Designing a minibinder for the dinitrogenase iron-molybdenum cofactor protein

Target sequence: MIKMSTKKIAFPGTVEGLNGELVGHFGHTPTFLTIEYDENTKAVITVEVIQNSPHEQGGCMTPVMLLKNNGVSEVVVGGIGQRPLMGFIQVGIEPYRGIQGTIKQNFEAFKQNLLKKLSQATCQH

Starting binder sequence: QTTFTPSELNDLMWDILDRMIRRYLRKNGGKSFRWTLADAAAAAASGNGDAFFTALFRFLFNNDFDFGDDDFDFDDFADFYRARRR

In silico complex, binder last:
Amino acid sequence: MIKMSTKKIAFPGTVEGLNGELVGHFGHTPTFLTIEYDENTKAVITVEVIQNSPHEQGGCMTPVMLLKNNGVSEVVVGGIGQRPLMGFIQVGIEPYRGIQGTIKQNFEAFKQNLLKKLSQATCQH
Amino acid sequence: QTTFTPSELNDLMWDILDRMIRRYLRKNGGKSFRWTLADAAAAAASGNGDAFFTALFRFLFNNDFDFGDDDFDFDDFADFYRARRR
């Protein structure tokens, strides 16, 4: 019997795709790229581009709920304000500090446990 | 030689995926782009090029991916596949 246990990690997207640079500010990205992967093997299962609908949405918490509603459990960010960071933690999305590089490079670093978790930093201003 | 390493097929899978994502973004689709790679990833992990290309093309056709007017170029795949021969 083989059990699939999957997780979904999100990256602020660019028009340049996986080889585009990680978008610097979380709330300004037009899209999120998500990767669903097997938690045990890290094998990729599904990749998705999610539109971050502008307008009508207020505050930084709206993108946090977008990702939560799409089943995201982890997010990699280059720059992020305190409000969205605390929002991620409150809804159970683990935020990671991205490295200088592309989305693909950041996913590889994530798989190797090279990205720093941001959850402890949210208790301080 | 038509034998591929898992690393080579994994790299090719990511290159194809990036081309598909860029094509989606360039078309300014309001549509979600979603590609389930599980079969292709399994074939890549085993180093099985025939299974990999079978899984890849099945997913492209099953998702109604339009090849007619884009930068998507099957010759790039053929060149990569042939480069493993000498």
């Amino acid at each position: 019997m083989i059990k699939m246990s999957t997780k979904k990690i999100a990256f602020p997207g660019t028009v340049e795709g996986l080889n585009g640079e990680l978008v610097g500010h979380f709330g300004h990205t037009p899209t999120f790229l998500t990767i669903e992967y097997d938690e045990n093997t890290k094998a990729v299962i599904t990749v998705e581009v999610i539109q971050n609908s502008p307008h009508e949405q207020g505050g930084c918490m709206t993108p946090v709920m977008l990702l939560k509603n799409n089943g995201v459990s982890e997010v990699v960010v280059g720059g992020i304000g305190q409000r969205p960071l605390m929002g991620f933690i409150q809804v159970g999305i683990e935020p990671y500090r991205g490295i200088q590089g592309t989305i693909k490079q950041n996913f590889e670093a994530f798989k190797q446990n090279l990205l720093k978790k941001l959850s402890q930093a949210t208790c301080q201003h | 030689q038509t034998t591929f390493t898992p690393s080579e097929l994994n790299d090719l899978m990511w290159d194809i995926l990036d081309r598909m994502i860029r094509r989606y973004l360039r078309k300014n689709g309001g549509k979600s782009f979603r590609w389930t790679l599980a079969d292709a990833a399994a074939a890549a992990a085993s180093g099985n090029g025939d299974a990999f290309f079978t899984a890849l093309f099945r997913f492209l056709f099953n998702n109604d991916f339009d090849f007619g007017d884009d930068d998507f170029d099957f010759d790039d795949f053929a060149d990569f596949y042939r480069a493993r021969r000498r």

All structures and binding outcomes here are computed predictions, and none has been measured.

Problem: Each design mutates the reference, the best binder so far, initially the starting sequence. Do D18→L and L25→F leave predicted binding better or worse?

Solution: Much worse, so both are dropped. In the reference's first helix, D18 hydrogen-bonds to the target loop at L18 and N19, while L25 rests against target V15. The mutant cannot be placed reliably. Leucine's side chain cannot form hydrogen bonds, a plausible cause, though the bulkier phenylalanine may contribute.

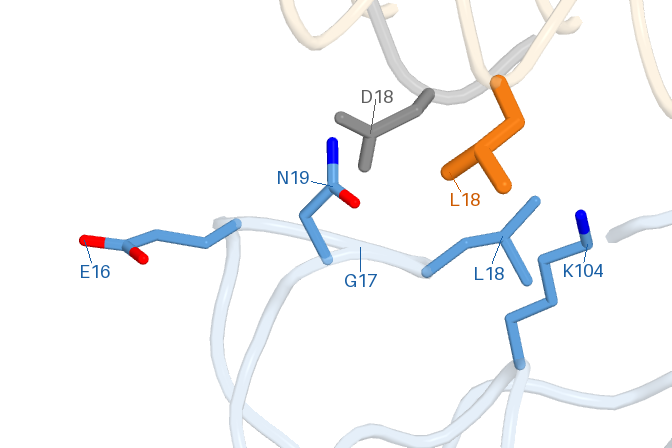
Binder D18→L near target L18 and N19, with the old side chain gray, the new one orange and target residues blue. These views use one predicted model apiece and draw its polar contacts as dashes; the description keeps to bonds found in a majority of the models.

Problem: Sort the design with D18→S, L25→H and F33→V into one of three bins: predicted stronger, weaker or unchanged.

Solution: Weaker, and the reference stands. Binder F33 lies in a strand and pairs backbones with target V49. Serine may be too short to reproduce the hydrogen bonds of binder D18, but with no dependable model of the complex, the three mutations cannot be told apart.

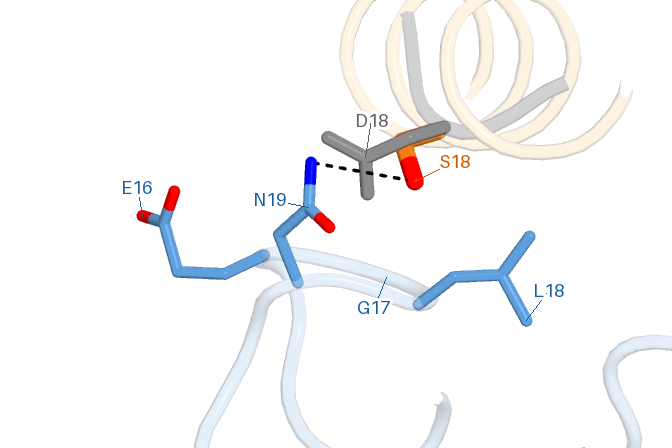
Binder D18→S beside target E16, G17, L18 and N19.

Problem: How is predicted binding affected by D15→E and G30→A?

Solution: It isn't, really, and neither is kept. Binder position 15 has no consistent target contact with either acid. In the binder's loop, G30 grazes target Q51, and alanine merely brushes T31 as well. Such marginal contacts probably leave little to gain or lose.

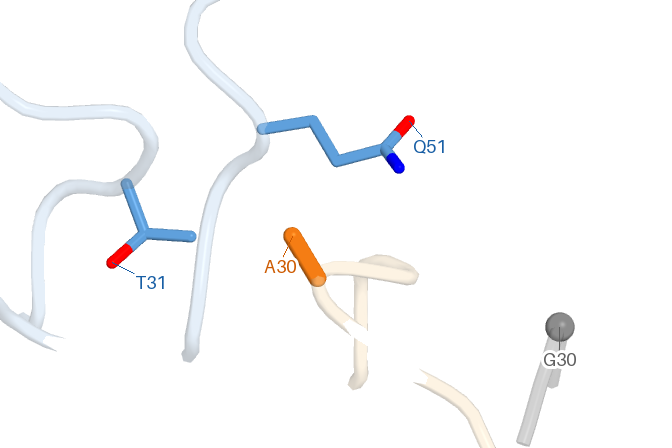
Binder G30→A near target T31 and Q51, with the old binder overlaid on the new pose.

Problem: Is the binder predicted to be worse than the reference after S32→N and F33→V?

Solution: No, it is predicted to bind about the same, so the reference stays. Binder N32 reaches target I50 and hydrogen-bonds to the Q51 backbone, where serine only skimmed V49. Binder V33 preserves the pairing with target V49. Binder T36, however, loses its hold on target I45 and T46, perhaps offsetting the gains.

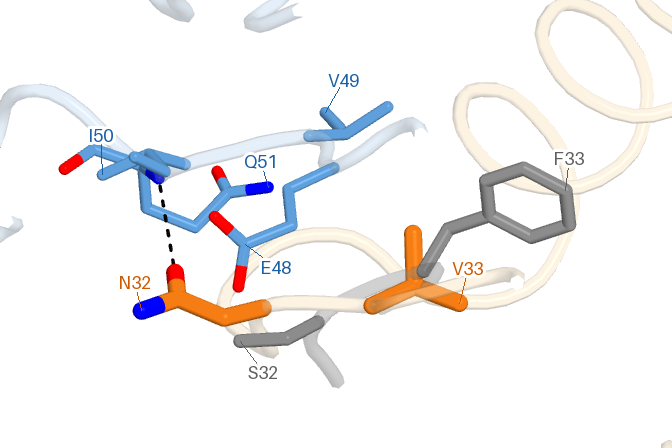
Binder S32→N and F33→V along target E48, V49, I50 and Q51.

Problem: Tell me whether W14→Q, L17→D and A41→V improve or worsen predicted binding.

Solution: They worsen it greatly and are discarded. Binder W14 covers target L18, I35, V44, K104 and F107, binder L17 meets target L18 and V47, and binder A41 just reaches target V44. No trustworthy complex emerges for the mutant. Putting an amide and a charge against this largely hydrophobic patch is the likely problem.

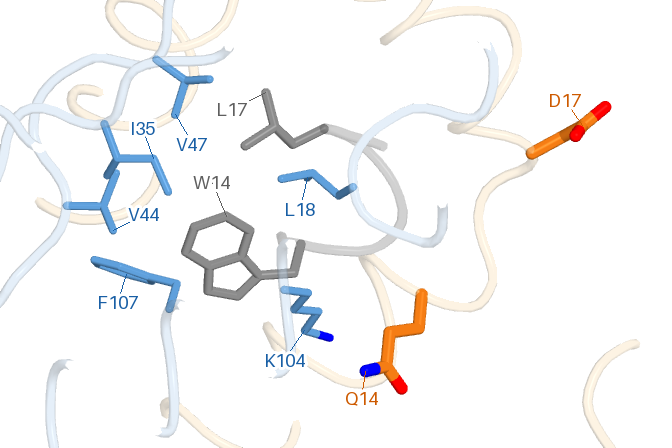
Binder W14→Q and L17→D overlaid on the earlier pose, near target L18, I35, V44, V47, K104 and F107.

Problem: Stronger, weaker or unchanged: where does the prediction put D18→N, Y24→H and W35→Y?

Solution: Stronger, and this design becomes the reference. Binder N18 keeps the hydrogen bond to the target L18 backbone, though not those to N19, and binder R22 gains a salt bridge with target E16. A neutral amide may suit a loop carrying that acid. Binder position 24 stays off the interface, and Y35 pairs backbones with target V47 as tryptophan did. No single mutation can be credited.

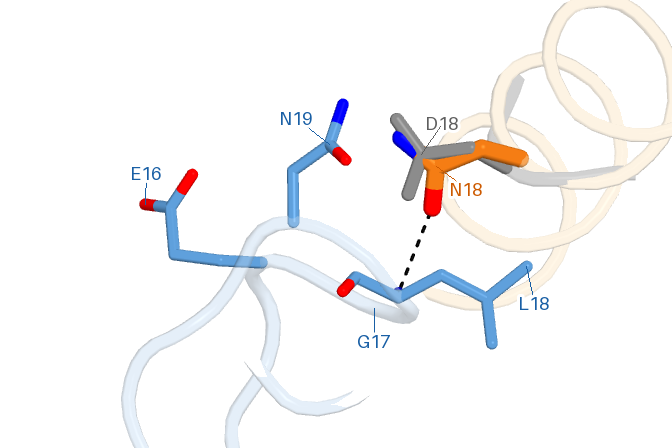
Binder D18→N at the target loop of E16, G17, L18 and N19.

Problem: What do A38→L and A41→S, in the binder's second helix, do to predicted binding?

Solution: Very little, and neither is retained. Binder S41 adds a hydrogen bond to the target V44 backbone. Binder L38 still touches target I45 but lacks alanine's backbone bond to it, and the bridge from binder R22 to target E16 disappears. The changes may simply cancel.

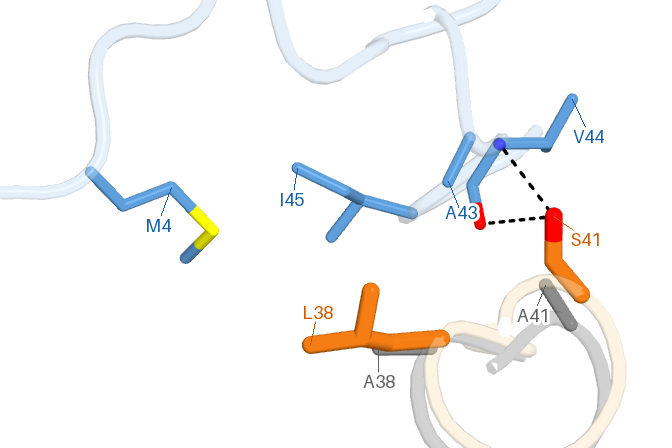
Binder A38→L and A41→S near target M4, A43, V44 and I45.

Problem: Do L17→V and S32→N make a worse binder in the prediction?

Solution: No, a better one, and both carry forward. Binder N32 keeps the bond serine now makes to the target Q51 backbone and adds contact with I50, while binder K31 also bonds to Q51. The smaller binder V17 leaves target V47 and only grazes L18. Since S32→N brought no net gain alongside F33→V earlier, valine at 17 or the changed background may matter too.

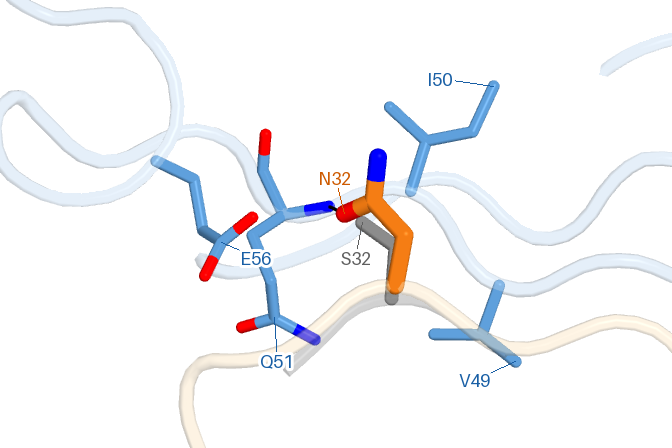
Binder S32→N near target V49, I50, Q51 and E56.

Problem: Tell me whether L25→R and F33→Y leave modelled binding better or worse than the reference.

Solution: Worse, so both are set aside. Binder R25 still meets target V15, and binder Y33 still pairs with target V49. The losses lie nearby: binder I21 trades target L18 for V49, and binder R22 lets go of target E16. The larger, more polar side chains may nudge the helix away from that loop.

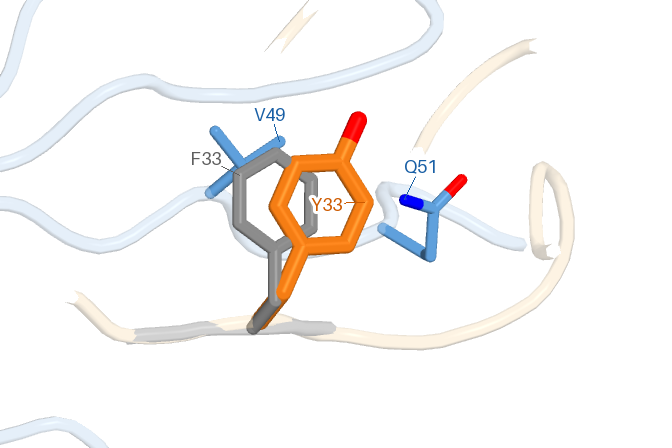
Binder F33→Y beside target V49 and Q51.

Problem: Sort N18→R, K31→H and L37→H as a predicted gain, loss or tie.

Solution: A large loss, and the reference holds. Binder N18 bonds to the target L18 backbone, K31 bonds to target Q51, and L37 nestles against target V44 and V47 while pairing with I45. The mutant's placement is uncertain. Arginine may crowd the loop, and histidine may be too polar for the two valines.

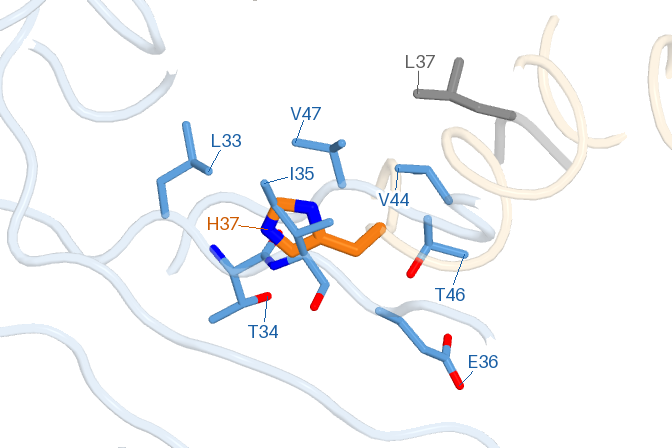
Binder L37→H overlaid on the earlier pose, near target L33, I35, V44, T46 and V47.

Problem: How does predicted binding respond to L25→H and F33→V?

Solution: Positively, giving a new reference. Binder H25 stays against target V15, and binder V33, a good strand former, stays paired with target V49. Binder V17 now reaches target V47 and binder I21 reaches V49, so removing the ring at 33 may let the helix settle closer. This pair fared worse together with D18→S, which casts suspicion on that serine, although the background also differed.

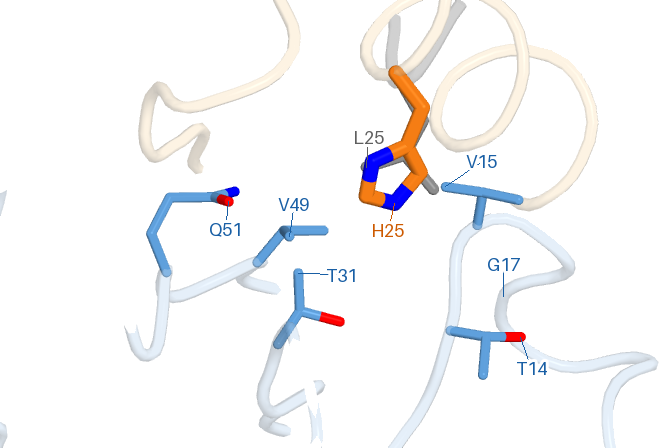
Binder L25→H near target T14, V15, G17 and T31.

Problem: Is the binder expected to be worse after V33→F and Y35→F?

Solution: Yes, it is predicted to bind worse, and neither stays. The backbone bonds to target V49 and V47 survive, and binder D11 even gains a salt bridge with target K104, but binder V17 loses target V47. That fits the idea of a ring at 33 holding the helix off, though the missing tyrosine hydroxyl could also matter.

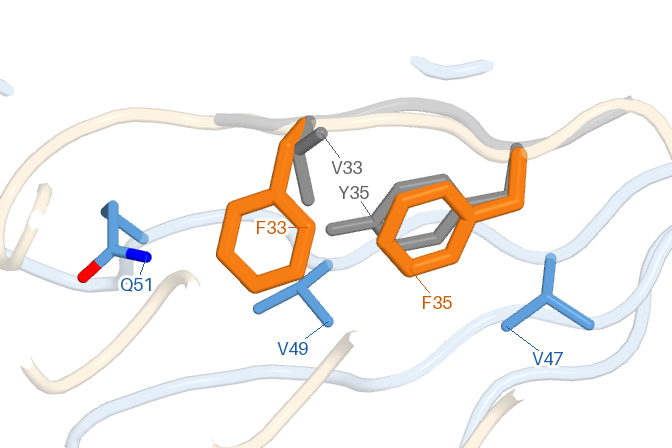
Binder V33→F and Y35→F opposite target V47, V49 and Q51.

Problem: Tell me whether N10→E, D11→E and W14→L help or hurt predicted binding.

Solution: They hurt it badly and are dropped, with no reliable complex to inspect. Binder N10 has no regular target partner and D11 only skims target K104, whereas W14 spans target L18, I35, V44, V47 and K104. Losing the broad indole ring is the likeliest cause, possibly compounded by the glutamates.

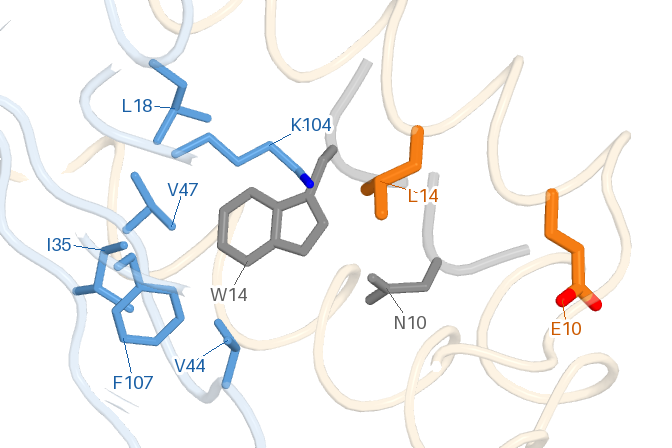
Binder W14→L and N10→E overlaid on the earlier pose, near target L18, I35, V44, V47, K104 and F107.

Problem: Which bin suits I21→F and Y35→I: predicted stronger, weaker or unchanged?

Solution: Far weaker, leaving the reference in place. Binder I21 fits against target L18 and V49, and binder Y35 pairs with target V47. The mutant's binding position is unresolved. Phenylalanine may be too large at 21, or the binder may need an aromatic at 35 to support its helix and strand.

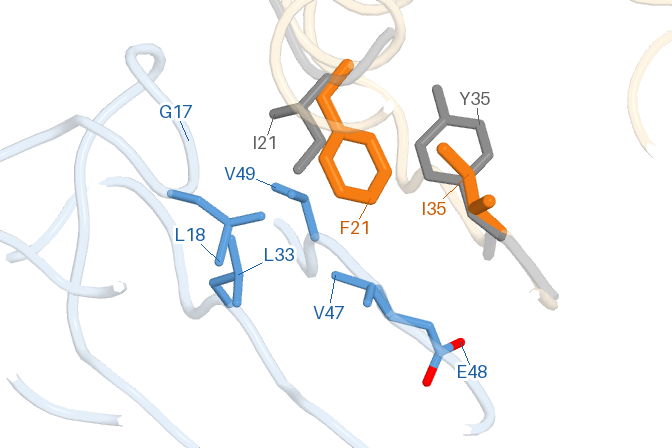
Binder I21→F and Y35→I near target G17, L18, L33, V47 and V49.

Problem: How is computed binding affected by restoring two starting residues, N18→D and N32→S?

Solution: Negatively, so both asparagines remain. Binder D18 regains a bond to target N19 but lacks asparagine's bond to the E16 backbone. An amide can donate a hydrogen bond to a backbone carbonyl, which a carboxylate cannot. Binder S32 bonds to target V49 and Q51 but gives up I50, and binder K31 releases target Q51. Either reversal could be responsible.

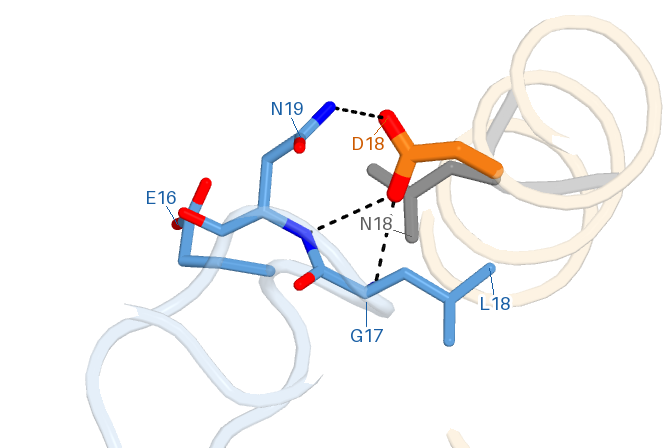
Binder N18→D beside target E16, G17, L18 and N19.

Problem: Does the prediction make this a worse binder after W14→L, D15→N and N18→S?

Solution: Yes, it is expected to bind worse, and the reference is unchanged. Of tryptophan's target partners, binder L14 retains only V44. Binder S18 bonds to the target L18 backbone but no longer to E16, and binder R34 loses its salt bridge with target E48. A new hydrogen bond from binder N15 to target N19 apparently cannot compensate.

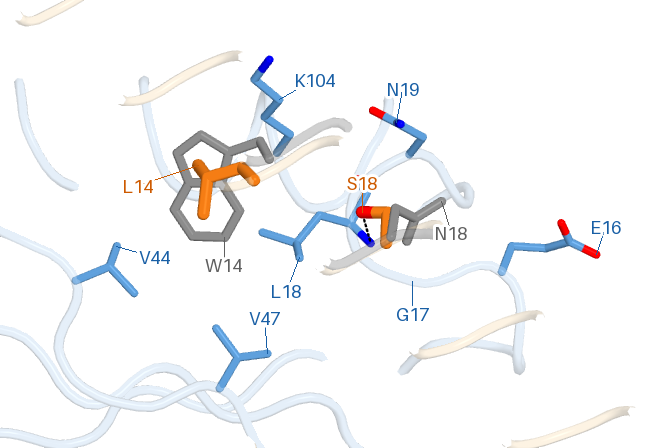
Binder W14→L and N18→S near target E16, L18, N19, V44, V47 and K104.

Problem: Tell me whether W14→L and A78→M leave predicted binding better or worse.

Solution: Worse, and neither is adopted. Binder position 78, in the fourth helix, stays clear of the target, making this the cleanest test of W14. Leucine reaches only target L18, while binder I21 loses that residue and binder A38 loses its backbone bond to target I45. Hydrophobicity alone seems insufficient without tryptophan's breadth.

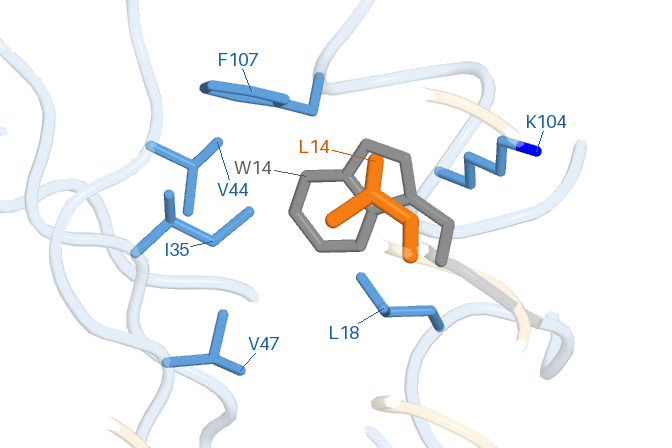
Binder W14→L near target L18, I35, V44, V47, K104 and F107.

Problem: Sort R22→K and A38→Q by predicted effect: stronger binder, weaker binder or no change.

Solution: No real change, so the reference stays. Binder K22 forms a salt bridge with target E16, which arginine only brushes here, and binder R34 gains one with target E36. Binder Q38 keeps alanine's contact and backbone bond with target I45. The added salt bridges may be too exposed to water to count for much.

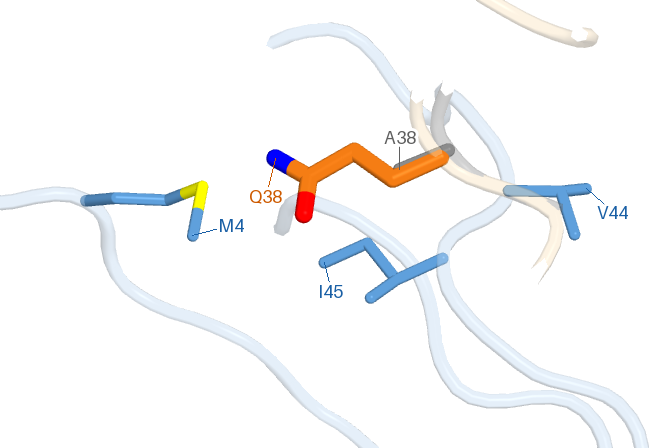
Binder A38→Q beside target M4, V44 and I45.

The best design overall carries L17→V, D18→N, Y24→H, L25→H, S32→N, F33→V and W35→Y. It is predicted to bind far better than the starting binder, with a confidently modelled interface.

Final binder sequence: QTTFTPSELNDLMWDIVNRMIRRHHRKNGGKNVRYTLADAAAAAASGNGDAFFTALFRFLFNNDFDFGDDDFDFDDFADFYRARRR

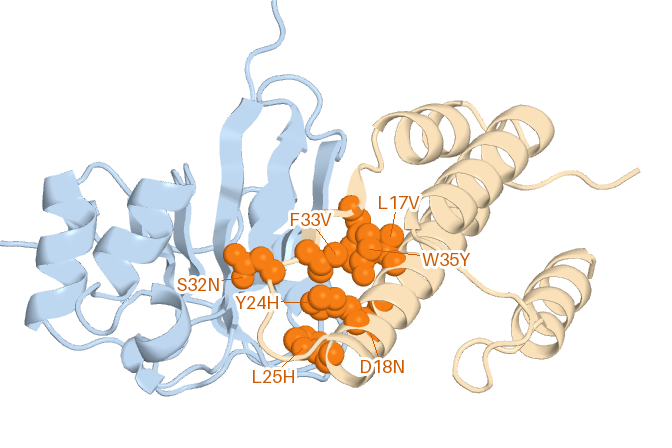
The whole final complex, with the target pale blue, the binder pale orange and side chains that differ from the start as orange spheres.

The predictions favor a binder that lays a helix over the target's hydrophobic patch and pairs a strand with its edge. On the helix, they favor tryptophan at 14, spanning target L18, I35, V44, V47 and K104, with modest aliphatic residues at 17 and 21 against target V47, L18 and V49. Asparagine at 18 suits the backbone of the target's E16 to L18 loop, and histidine at 25 fits against target V15.

In and around the strand, binder V33, Y35, L37 and A38 supply backbone bonds to target V49, V47 and I45. The favored designs have asparagine at 32 for target I50 and Q51, an aromatic at 35 and leucine at 37, and they keep R34 opposite target E48.

The predictions argue against shrinking binder W14, putting a charge at 17, or placing leucine, arginine or serine at 18. Designs that introduce aromatic rings at 21 or 33 also fare worse in the models. These mutations all come in combinations, so the warning is firmest for W14. Extra salt bridges and hydrogen bonds at the margins are not enough to ensure a predicted gain.